Mutating a minibinder against the PB1 domain of Arabidopsis IAA19

The starting design was a 63-residue helical minibinder that lay with its second helix against the PB1 domain of IAA19, an auxin-responsive protein from Arabidopsis thaliana. Nothing here was measured: the structures and the binding outcomes were all computed.

Target sequence: LGYVKVSMDGVPYLRKMDLGSSQGYDDLAFALDKLFGFRGIGVALKDGDNCEYVTIYEDKDGDWMLAGDVPWGMFLESCKRLRIMKRSD

Starting binder: MKLSEERKKILEKLIKEVEEVEKALEKVKSADIEDKKEYFKIIKFLVKIKMSIDIAILKIKKQ

This is the structural model for those sequences.
Amino acid sequence: LGYVKVSMDGVPYLRKMDLGSSQGYDDLAFALDKLFGFRGIGVALKDGDNCEYVTIYEDKDGDWMLAGDVPWGMFLESCKRLRIMKRSD
Amino acid sequence: MKLSEERKKILEKLIKEVEEVEKALEKVKSADIEDKKEYFKIIKFLVKIKMSIDIAILKIKKQ
Repeated sequence: LGYVKVSMDGVPYLRKMDLGSSQGYDDLAFALDKLFGFRGIGVALKDGDNCEYVTIYEDKDGDWMLAGDVPWGMFLESCKRLRIMKRSD
Repeated sequence: MKLSEERKKILEKLIKEVEEVEKALEKVKSADIEDKKEYFKIIKFLVKIKMSIDIAILKIKKQ
């Protein structure tokens, strides 16, 4: 299990993270906020609008999936990359 | 922006359908499905349905 690439809508660069260092989706959400320096997510949280983003991932079959609804163990086994997607655009 | 009454009814129905898919997901997660591949396929199918309905809800809200 290596690093996965993480993109965020509206951000022109990609980041990498080690999913194995997270202990579940709450941990993941905190790690993702930290990874992007609270640029979009942190500002939205302070303005009370963080539900505008949804975290999706591409699985081994090339399908995009919702990270939060899939069991954590299934997510770890199948995630190729993550995308923090702006829901309302 | 104001929604028409017809669009409000459709939106309410779609929200209820998402709730039903979420209930089905919880039932599958609690089921003792022995085949891991089959378990993952069922979860994936339901999650993709939920994603499609969520997208439809967002599109209706923008109208």

Along that second helix, the binder's Tyr39 rested on the target's Pro71, Phe40 and Ile43 on Met74, and Val47 and Met51 on Met65. Lysines met the target's acidic residues: Lys36 paired with Glu77, Lys44 with Asp59, Asp61 and Asp63, Lys48 with Asp63, and Lys50 with Asp69. From the first helix, Lys29 hydrogen-bonded to the backbone of the target's Asp69. Each mutant was made from the best design so far, the incumbent, and compared with it.

With Leu25Ile applied, contact with the target was predicted to persist about unchanged. Neither side chain made steady contact from this spot on the binder's first helix, so moving the branch point had little to affect. The starting design stayed the incumbent.

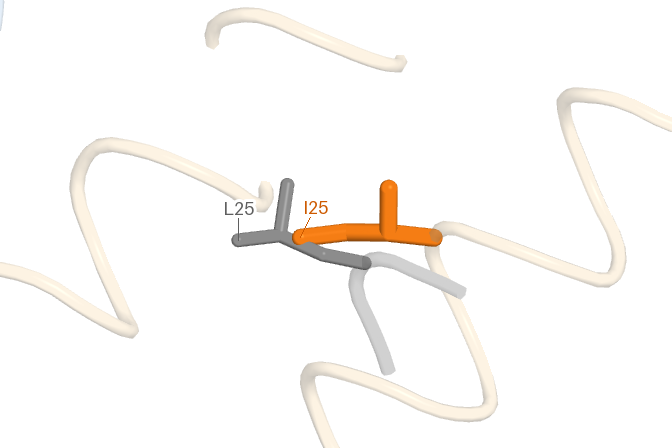
Leu25Ile, with no target residue near enough to draw; close-ups show the old side chain in gray, the new one in orange and any target residues in blue. The close-ups each come from a single predicted structure, whose polar contacts are dashed; only those that persist from model to model count as bonds in the text.

Modelling Ile43Met + Lys50Trp suggested far poorer binding. Ile43 had sat against the target's Met74, while Lys50 had lain along Asp69 and formed a salt bridge with it. The mutant could not be placed reliably on the target and was dropped. Trading a charge partner for a bulky indole was a plausible cause, though the mutations were not separated.

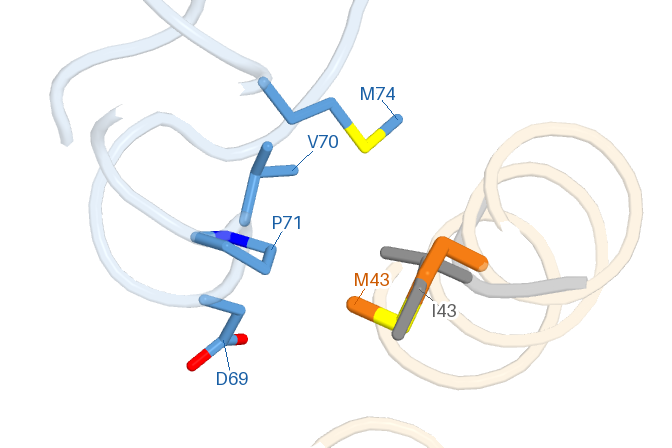
Ile43Met, laid onto the earlier design's pose, with the target's Asp69, Val70, Pro71 and Met74.

Carrying Phe40Glu + Leu58Glu, the binder was expected to attach more firmly. Glu40 kept the contact with the target's Met74 but put a negative charge near Glu77, hardly an obvious gain. Glu58, like the leucine, only grazed the target's Arg87, and now also Ser88, though an acid plausibly suited that basic neighbour better. Elsewhere the binder's Leu25 reached Asp69, Lys48 the Trp64 backbone and Lys50 Leu66, while Val47 left Asp69. Neither mutation could be credited alone, and the pair became the incumbent.

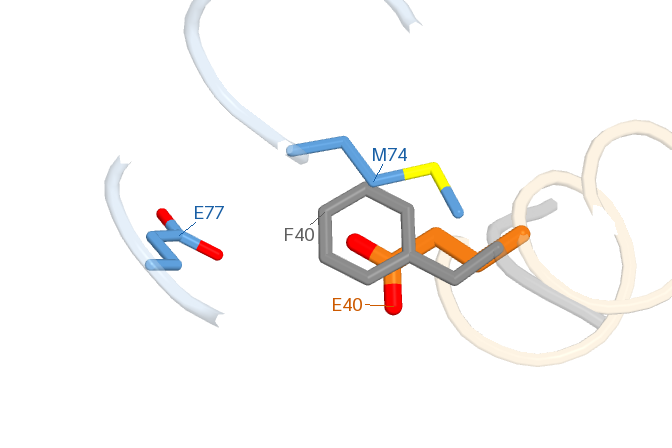
Phe40Glu with the target's Met74 and Glu77.

Introducing Leu25Ile + Asp54Ile raised the predicted affinity. Asp54 had only skimmed the target's Leu66, whereas Ile54 packed against it, a more natural partner for a leucine than a carboxylate. Ile25 drew back from Asp69. The binder's Lys48 traded its Trp64 hydrogen bond for a salt bridge with Asp63, and Met51 shifted from Trp64 and Met65 toward Ile56. Since Leu25Ile had been neutral earlier, albeit in another background, Asp54Ile seemed the likelier contributor. Both were carried forward.

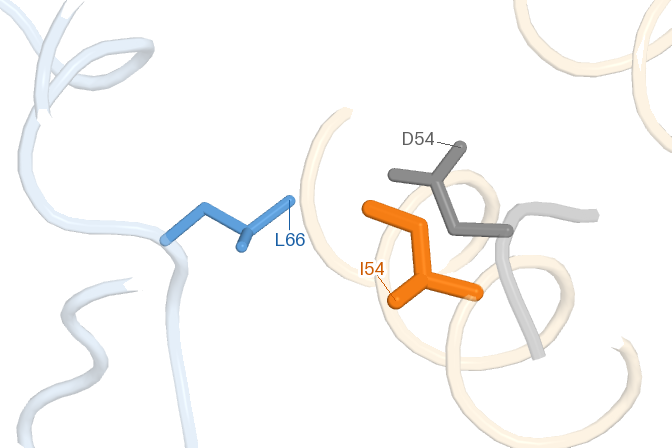
Asp54Ile with the target's Leu66.

The Ile25His mutant's engagement with the target was predicted to fade sharply. Histidine pressed against the target's Asp69, which isoleucine had only brushed. The binder's Lys29 lost its contacts with the Asp69 backbone and Pro71, and Lys36 its bridge to Glu77, while Lys44 gained Met74 and Met51 regained Trp64. The ring may have fitted poorly at this edge, and Ile25 was retained.

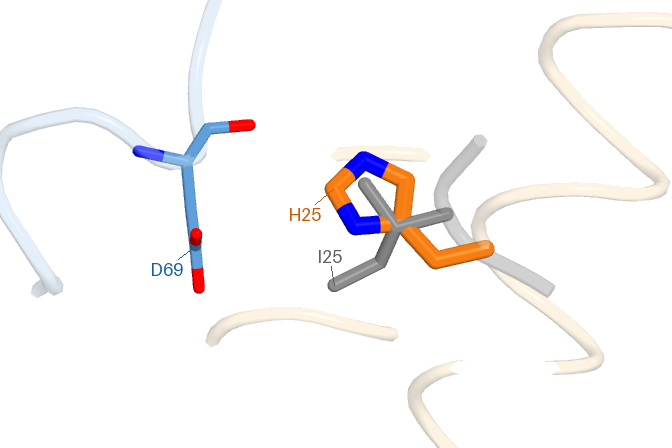
Ile25His with the target's Asp69.

Relative to the incumbent, Glu40Lys + Lys48Glu was predicted to be highly detrimental. Glu40 had touched the target's Met74 near Glu77, and Lys48 had lain across Asp63 and Met65, salt-bridged to the aspartate. No trustworthy binding pose emerged. A lysine near Glu77 looked reasonable on paper, so suspicion fell on the new acid facing Asp63, although the pair could not prove it. Neither was kept.

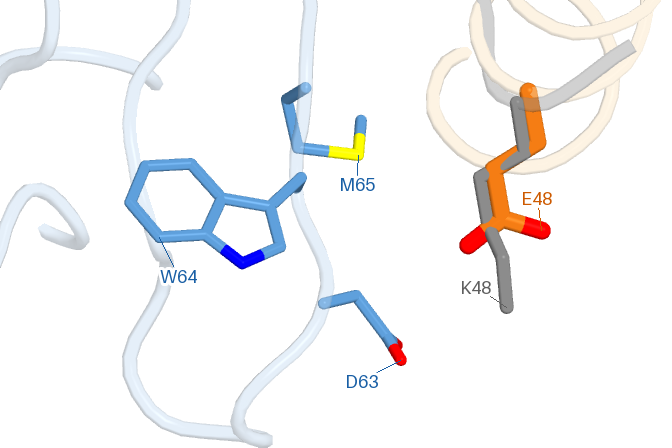
Lys48Glu with the target's Asp63, Trp64 and Met65.

When Lys36Arg + Lys62Phe was applied, the modelled interaction weakened. Arg36 preserved the salt bridge with the target's Glu77, and Phe62 was as marginal a neighbour of Ser88 as the lysine had been. The contacts did not explain the drop, and both lysines stayed.

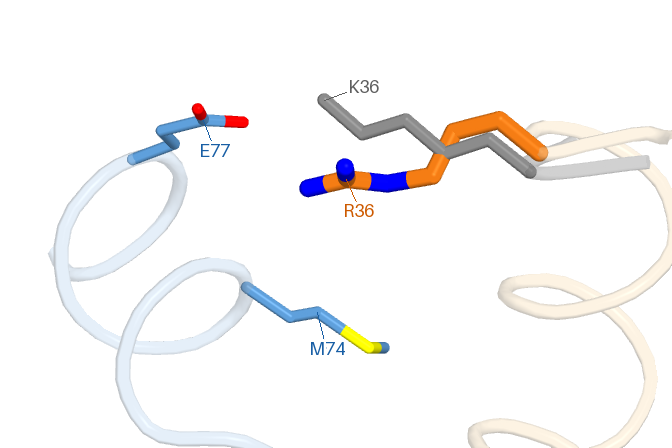
Lys36Arg with the target's Met74 and Glu77.

The calculation for Ile25Gln + Glu26Ile suggested essentially unchanged binding. Gln25 hydrogen-bonded to the target's Asp69, and position 26 had no lasting contact either way. The binder's Ile43 picked up Val70 and Met51 picked up Met65. Lys29 and Lys36 lost the same contacts as in the histidine mutant, so those losses alone could not explain that earlier drop. The incumbent stood.

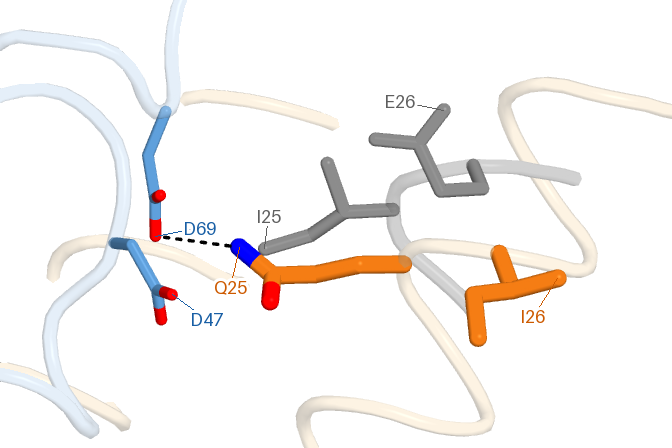
Ile25Gln + Glu26Ile with the target's Asp47 and Asp69.

Carrying Lys61Arg, the binder was predicted to hold on less firmly. Lys61 had rested on the target's Ser88 despite the like charge of nearby Arg87. Arginine made no stable contact, although the binder's Glu58 now packed on Ser88. The broader guanidinium group may have been harder to accommodate beside another arginine, and the mutation was discarded.

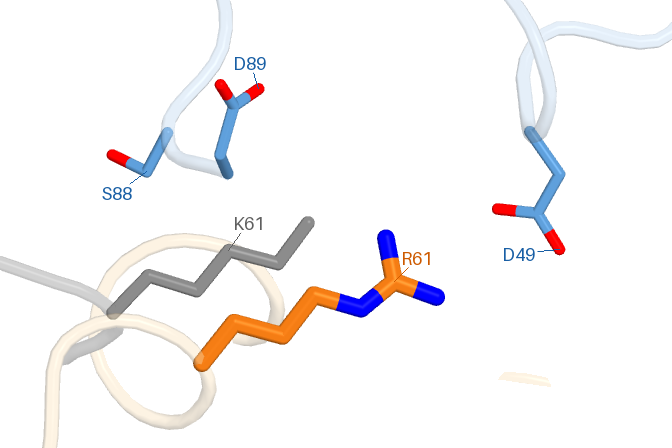
Lys61Arg with the target's Asp49, Ser88 and Asp89.

Introducing Lys50Asn + Glu58Tyr greatly lowered the computed affinity. Asn50 kept a hydrogen bond to the target's Asp69 but gave up the salt bridge and the packing on Leu66 and Asp69. In the incumbent, Glu58 had by now settled into a salt bridge with Arg87 and hydrogen bonds to the side chain and backbone of Ser88; tyrosine merely leaned on Arg87. The binder's Glu22 also came near the like-charged Asp69. Either lost charge pair could have been costly, and the mutant was set aside.

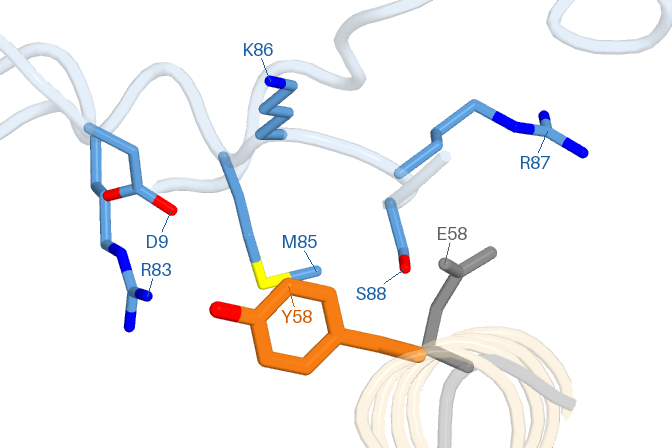
Glu58Tyr with target residues including Met85, Lys86, Arg87 and Ser88.

The Tyr39Leu + Glu58Ser mutant's predicted engagement fell steeply. Leucine did not maintain the tyrosine's contact with the target's Pro71. Serine, short and neutral, offered a hydrogen bond to the Arg87 backbone in place of the glutamate's network with Arg87 and Ser88. The binder's Ile54 also came off Leu66, and Lys61 off Ser88, suggesting that this end of the helix had loosened. The blame could not be divided, and the incumbent remained.

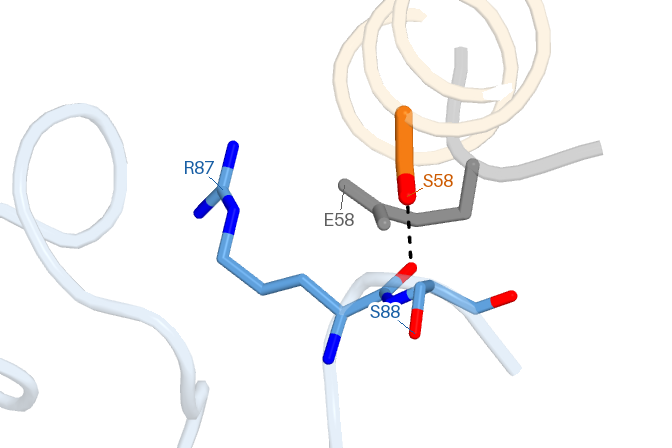
Glu58Ser with the target's Arg87 and Ser88.

Lys48His was likely detrimental to binding, by the model's reckoning. Lysine had covered the target's Asp63 and Met65 and paired with the aspartate, while histidine hardly reached Trp64. Together with the earlier glutamate mutant, this suggested that the position needed both length and positive charge. Lys48 stayed.

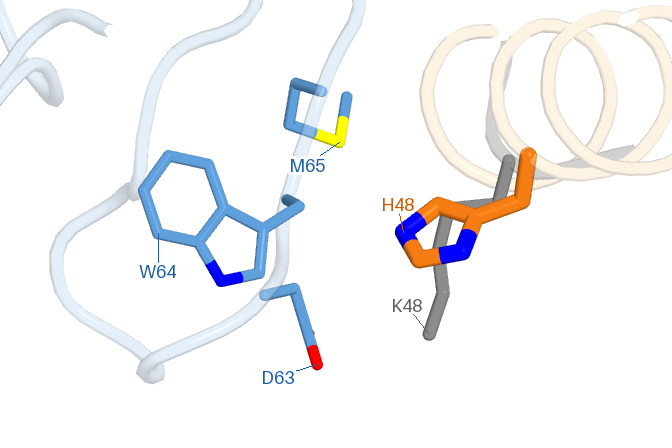
Lys48His with the target's Asp63, Trp64 and Met65.

With Lys50Arg applied, contact with the target was expected to weaken drastically. Lysine had packed on the target's Leu66 and Asp69 and bridged to the latter, but the arginine mutant had no dependable pose. Positive charge was evidently not enough. The site may have required lysine's slim shape as well, which would also fit the tryptophan and asparagine mutants. Lys50 was retained.

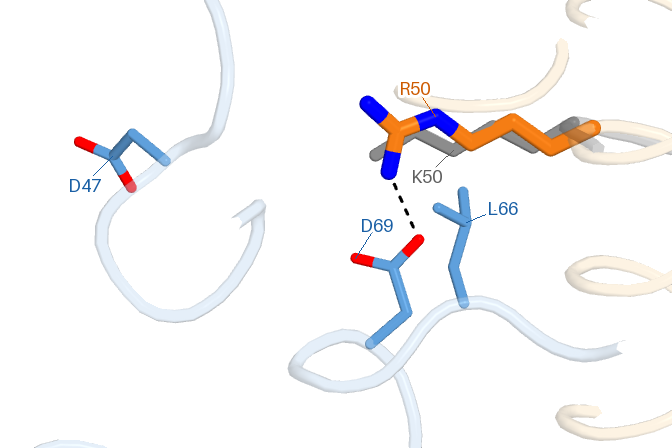
Lys50Arg with the target's Asp47, Leu66 and Asp69.

Modelling Met51Leu suggested better binding. Methionine had touched the target's Ile56 and Leu66; leucine kept both and added Trp64 and Met65. Its branched, less flexible side chain probably filled this hydrophobic patch on the target's strands more snugly. As a single mutation it earned the credit itself, and it became the incumbent.

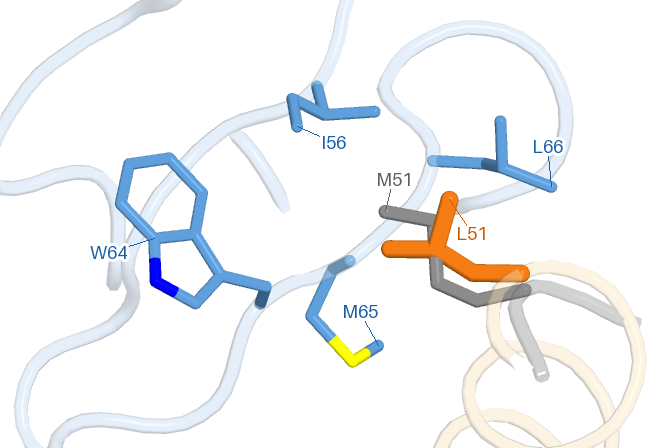
Met51Leu with the target's Ile56, Trp64, Met65 and Leu66.

Carrying Ile60Val, the binder was predicted to attach with about equal firmness. Neither residue engaged the target consistently, so removing a methyl group apparently mattered little. It was not adopted.

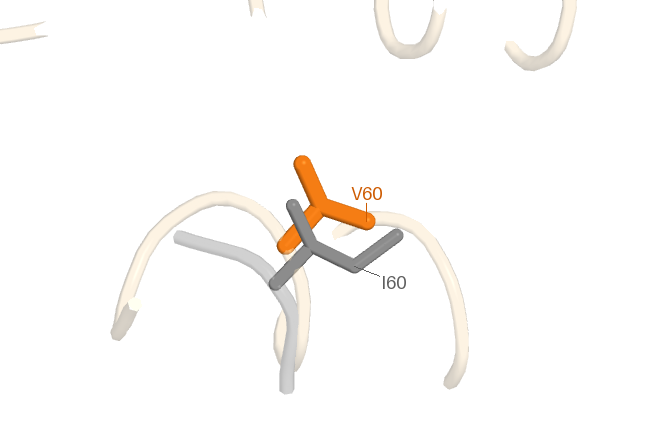
Ile60Val, with no target residue near enough to draw.

Introducing Lys59Glu kept the computed affinity roughly where it was. This binder position had no regular partner on the target before or after, which probably explained why even a charge reversal was tolerated. The incumbent was unchanged.

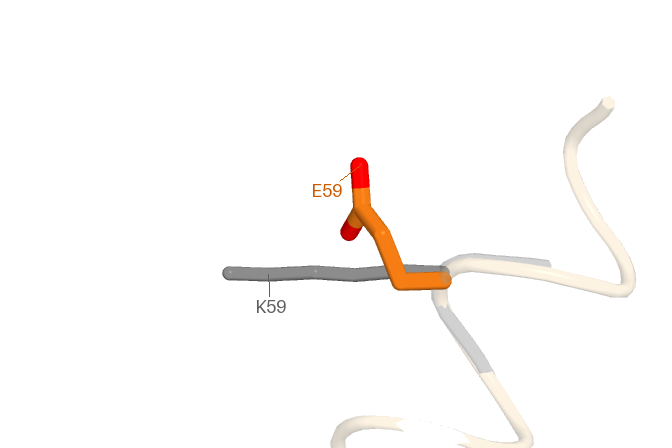
Lys59Glu, with no target residue within drawing range.

The Ile60Val + Lys62Arg mutant's engagement was expected to remain steady. Position 60 again stayed clear of the interface, and Arg62 only brushed the target's Ser88, as lysine had. Neither conservative swap was carried forward.

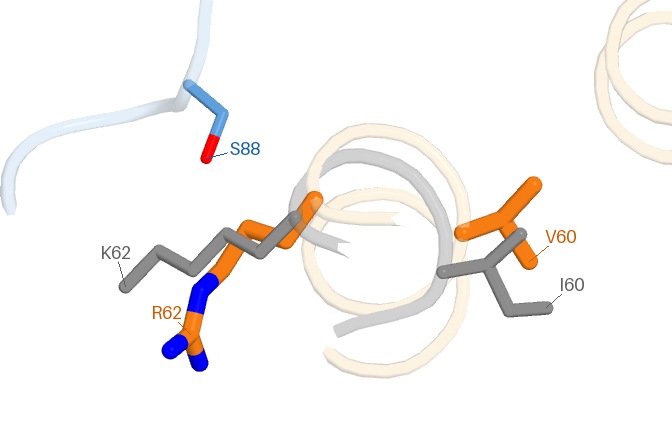
Ile60Val + Lys62Arg with the target's Ser88.

Relative to the incumbent, Ile43Met + Val47Met was predicted to be about neutral. Met47 covered the same target residues that valine did by then: Met65, Leu66, Asp69 and Val70. Position 43 moved from Met74 to Asp69, and the binder's Lys44 took up contact with Met74. Lys29 swapped its backbone hydrogen bond for packing and a salt bridge with Asp69, Lys36 lost Glu77, and Glu40 moved away from that same acid. The changes seemed to balance, and the incumbent stayed. Tolerance of Met43 here also pointed toward Lys50Trp as the problem in the earlier pair.

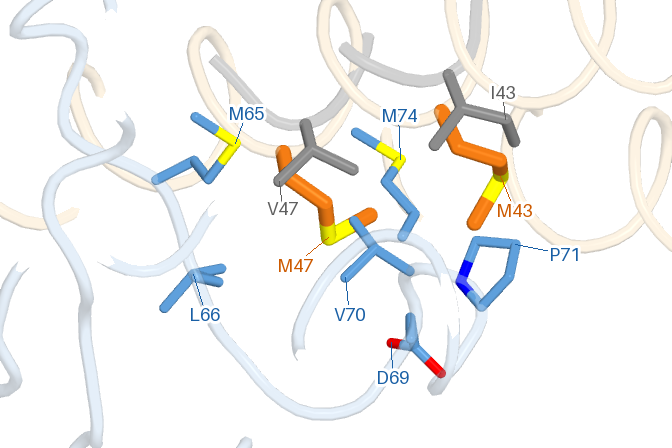
Ile43Met + Val47Met with the target's Met65, Leu66, Asp69, Val70, Pro71 and Met74.

When Tyr39Ser was applied, predicted binding stayed about the same. Serine lost the target's Pro71, but the binder's Ile43 moved onto Val70 and Pro71, perhaps compensating, and Lys36 again let go of Glu77. The ring thus looked dispensable, making Glu58Ser the stronger suspect in the earlier Tyr39Leu + Glu58Ser mutant. Tyr39 was kept, as the swap brought no gain.

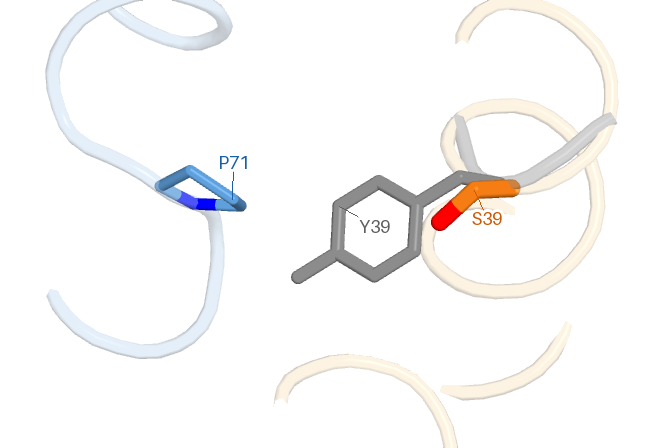
Tyr39Ser with the target's Pro71.

The best design overall was the starting binder with Leu25Ile + Phe40Glu + Met51Leu + Asp54Ile + Leu58Glu. It had a confidently modelled interface and was predicted to bind far better than the start.

Final binder: MKLSEERKKILEKLIKEVEEVEKAIEKVKSADIEDKKEYEKIIKFLVKIKLSIIIAIEKIKKQ

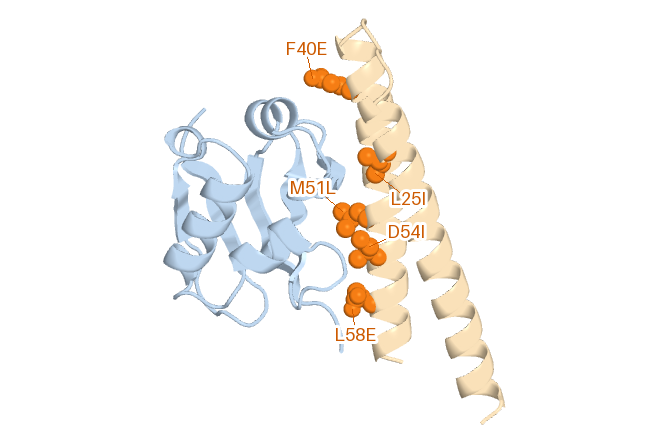
The final complex, with the target in pale blue, the binder in pale orange and side chains that differ from the start as orange spheres.

For this target, the predictions favored a hydrophobic centre flanked by matched charges. In the centre, the binder's Val47, Leu51 and Ile54 covered the patch around the target's Ile56, Trp64, Met65 and Leu66. Leucine at 51 had the cleanest support, isoleucine at 54 seemed preferable to an acid, and positions 43 and 47 accepted methionine together.

Around that centre, the predictions favored lysine at binder position 48 against the target's Asp63, lysine at 50 against Asp69, and glutamate at 58 against Arg87 and Ser88, with lysine at 61 alongside. The evidence for Glu58 came only from paired mutations. Lys44 faced the target's Asp59, Asp61 and Asp63 but was never varied. The binder's Tyr39 ring and Lys36 salt bridge appeared expendable, positions 59 and 60 tolerated the changes tried, and the contribution of Glu40 remained unresolved.

The models argued against histidine at binder positions 25 or 48, an acid facing the target's Asp63, and giving up the glutamate at 58. They also warned against treating arginine as interchangeable with lysine at the interface, since that swap lowered predicted binding plainly at 61 and severely at 50.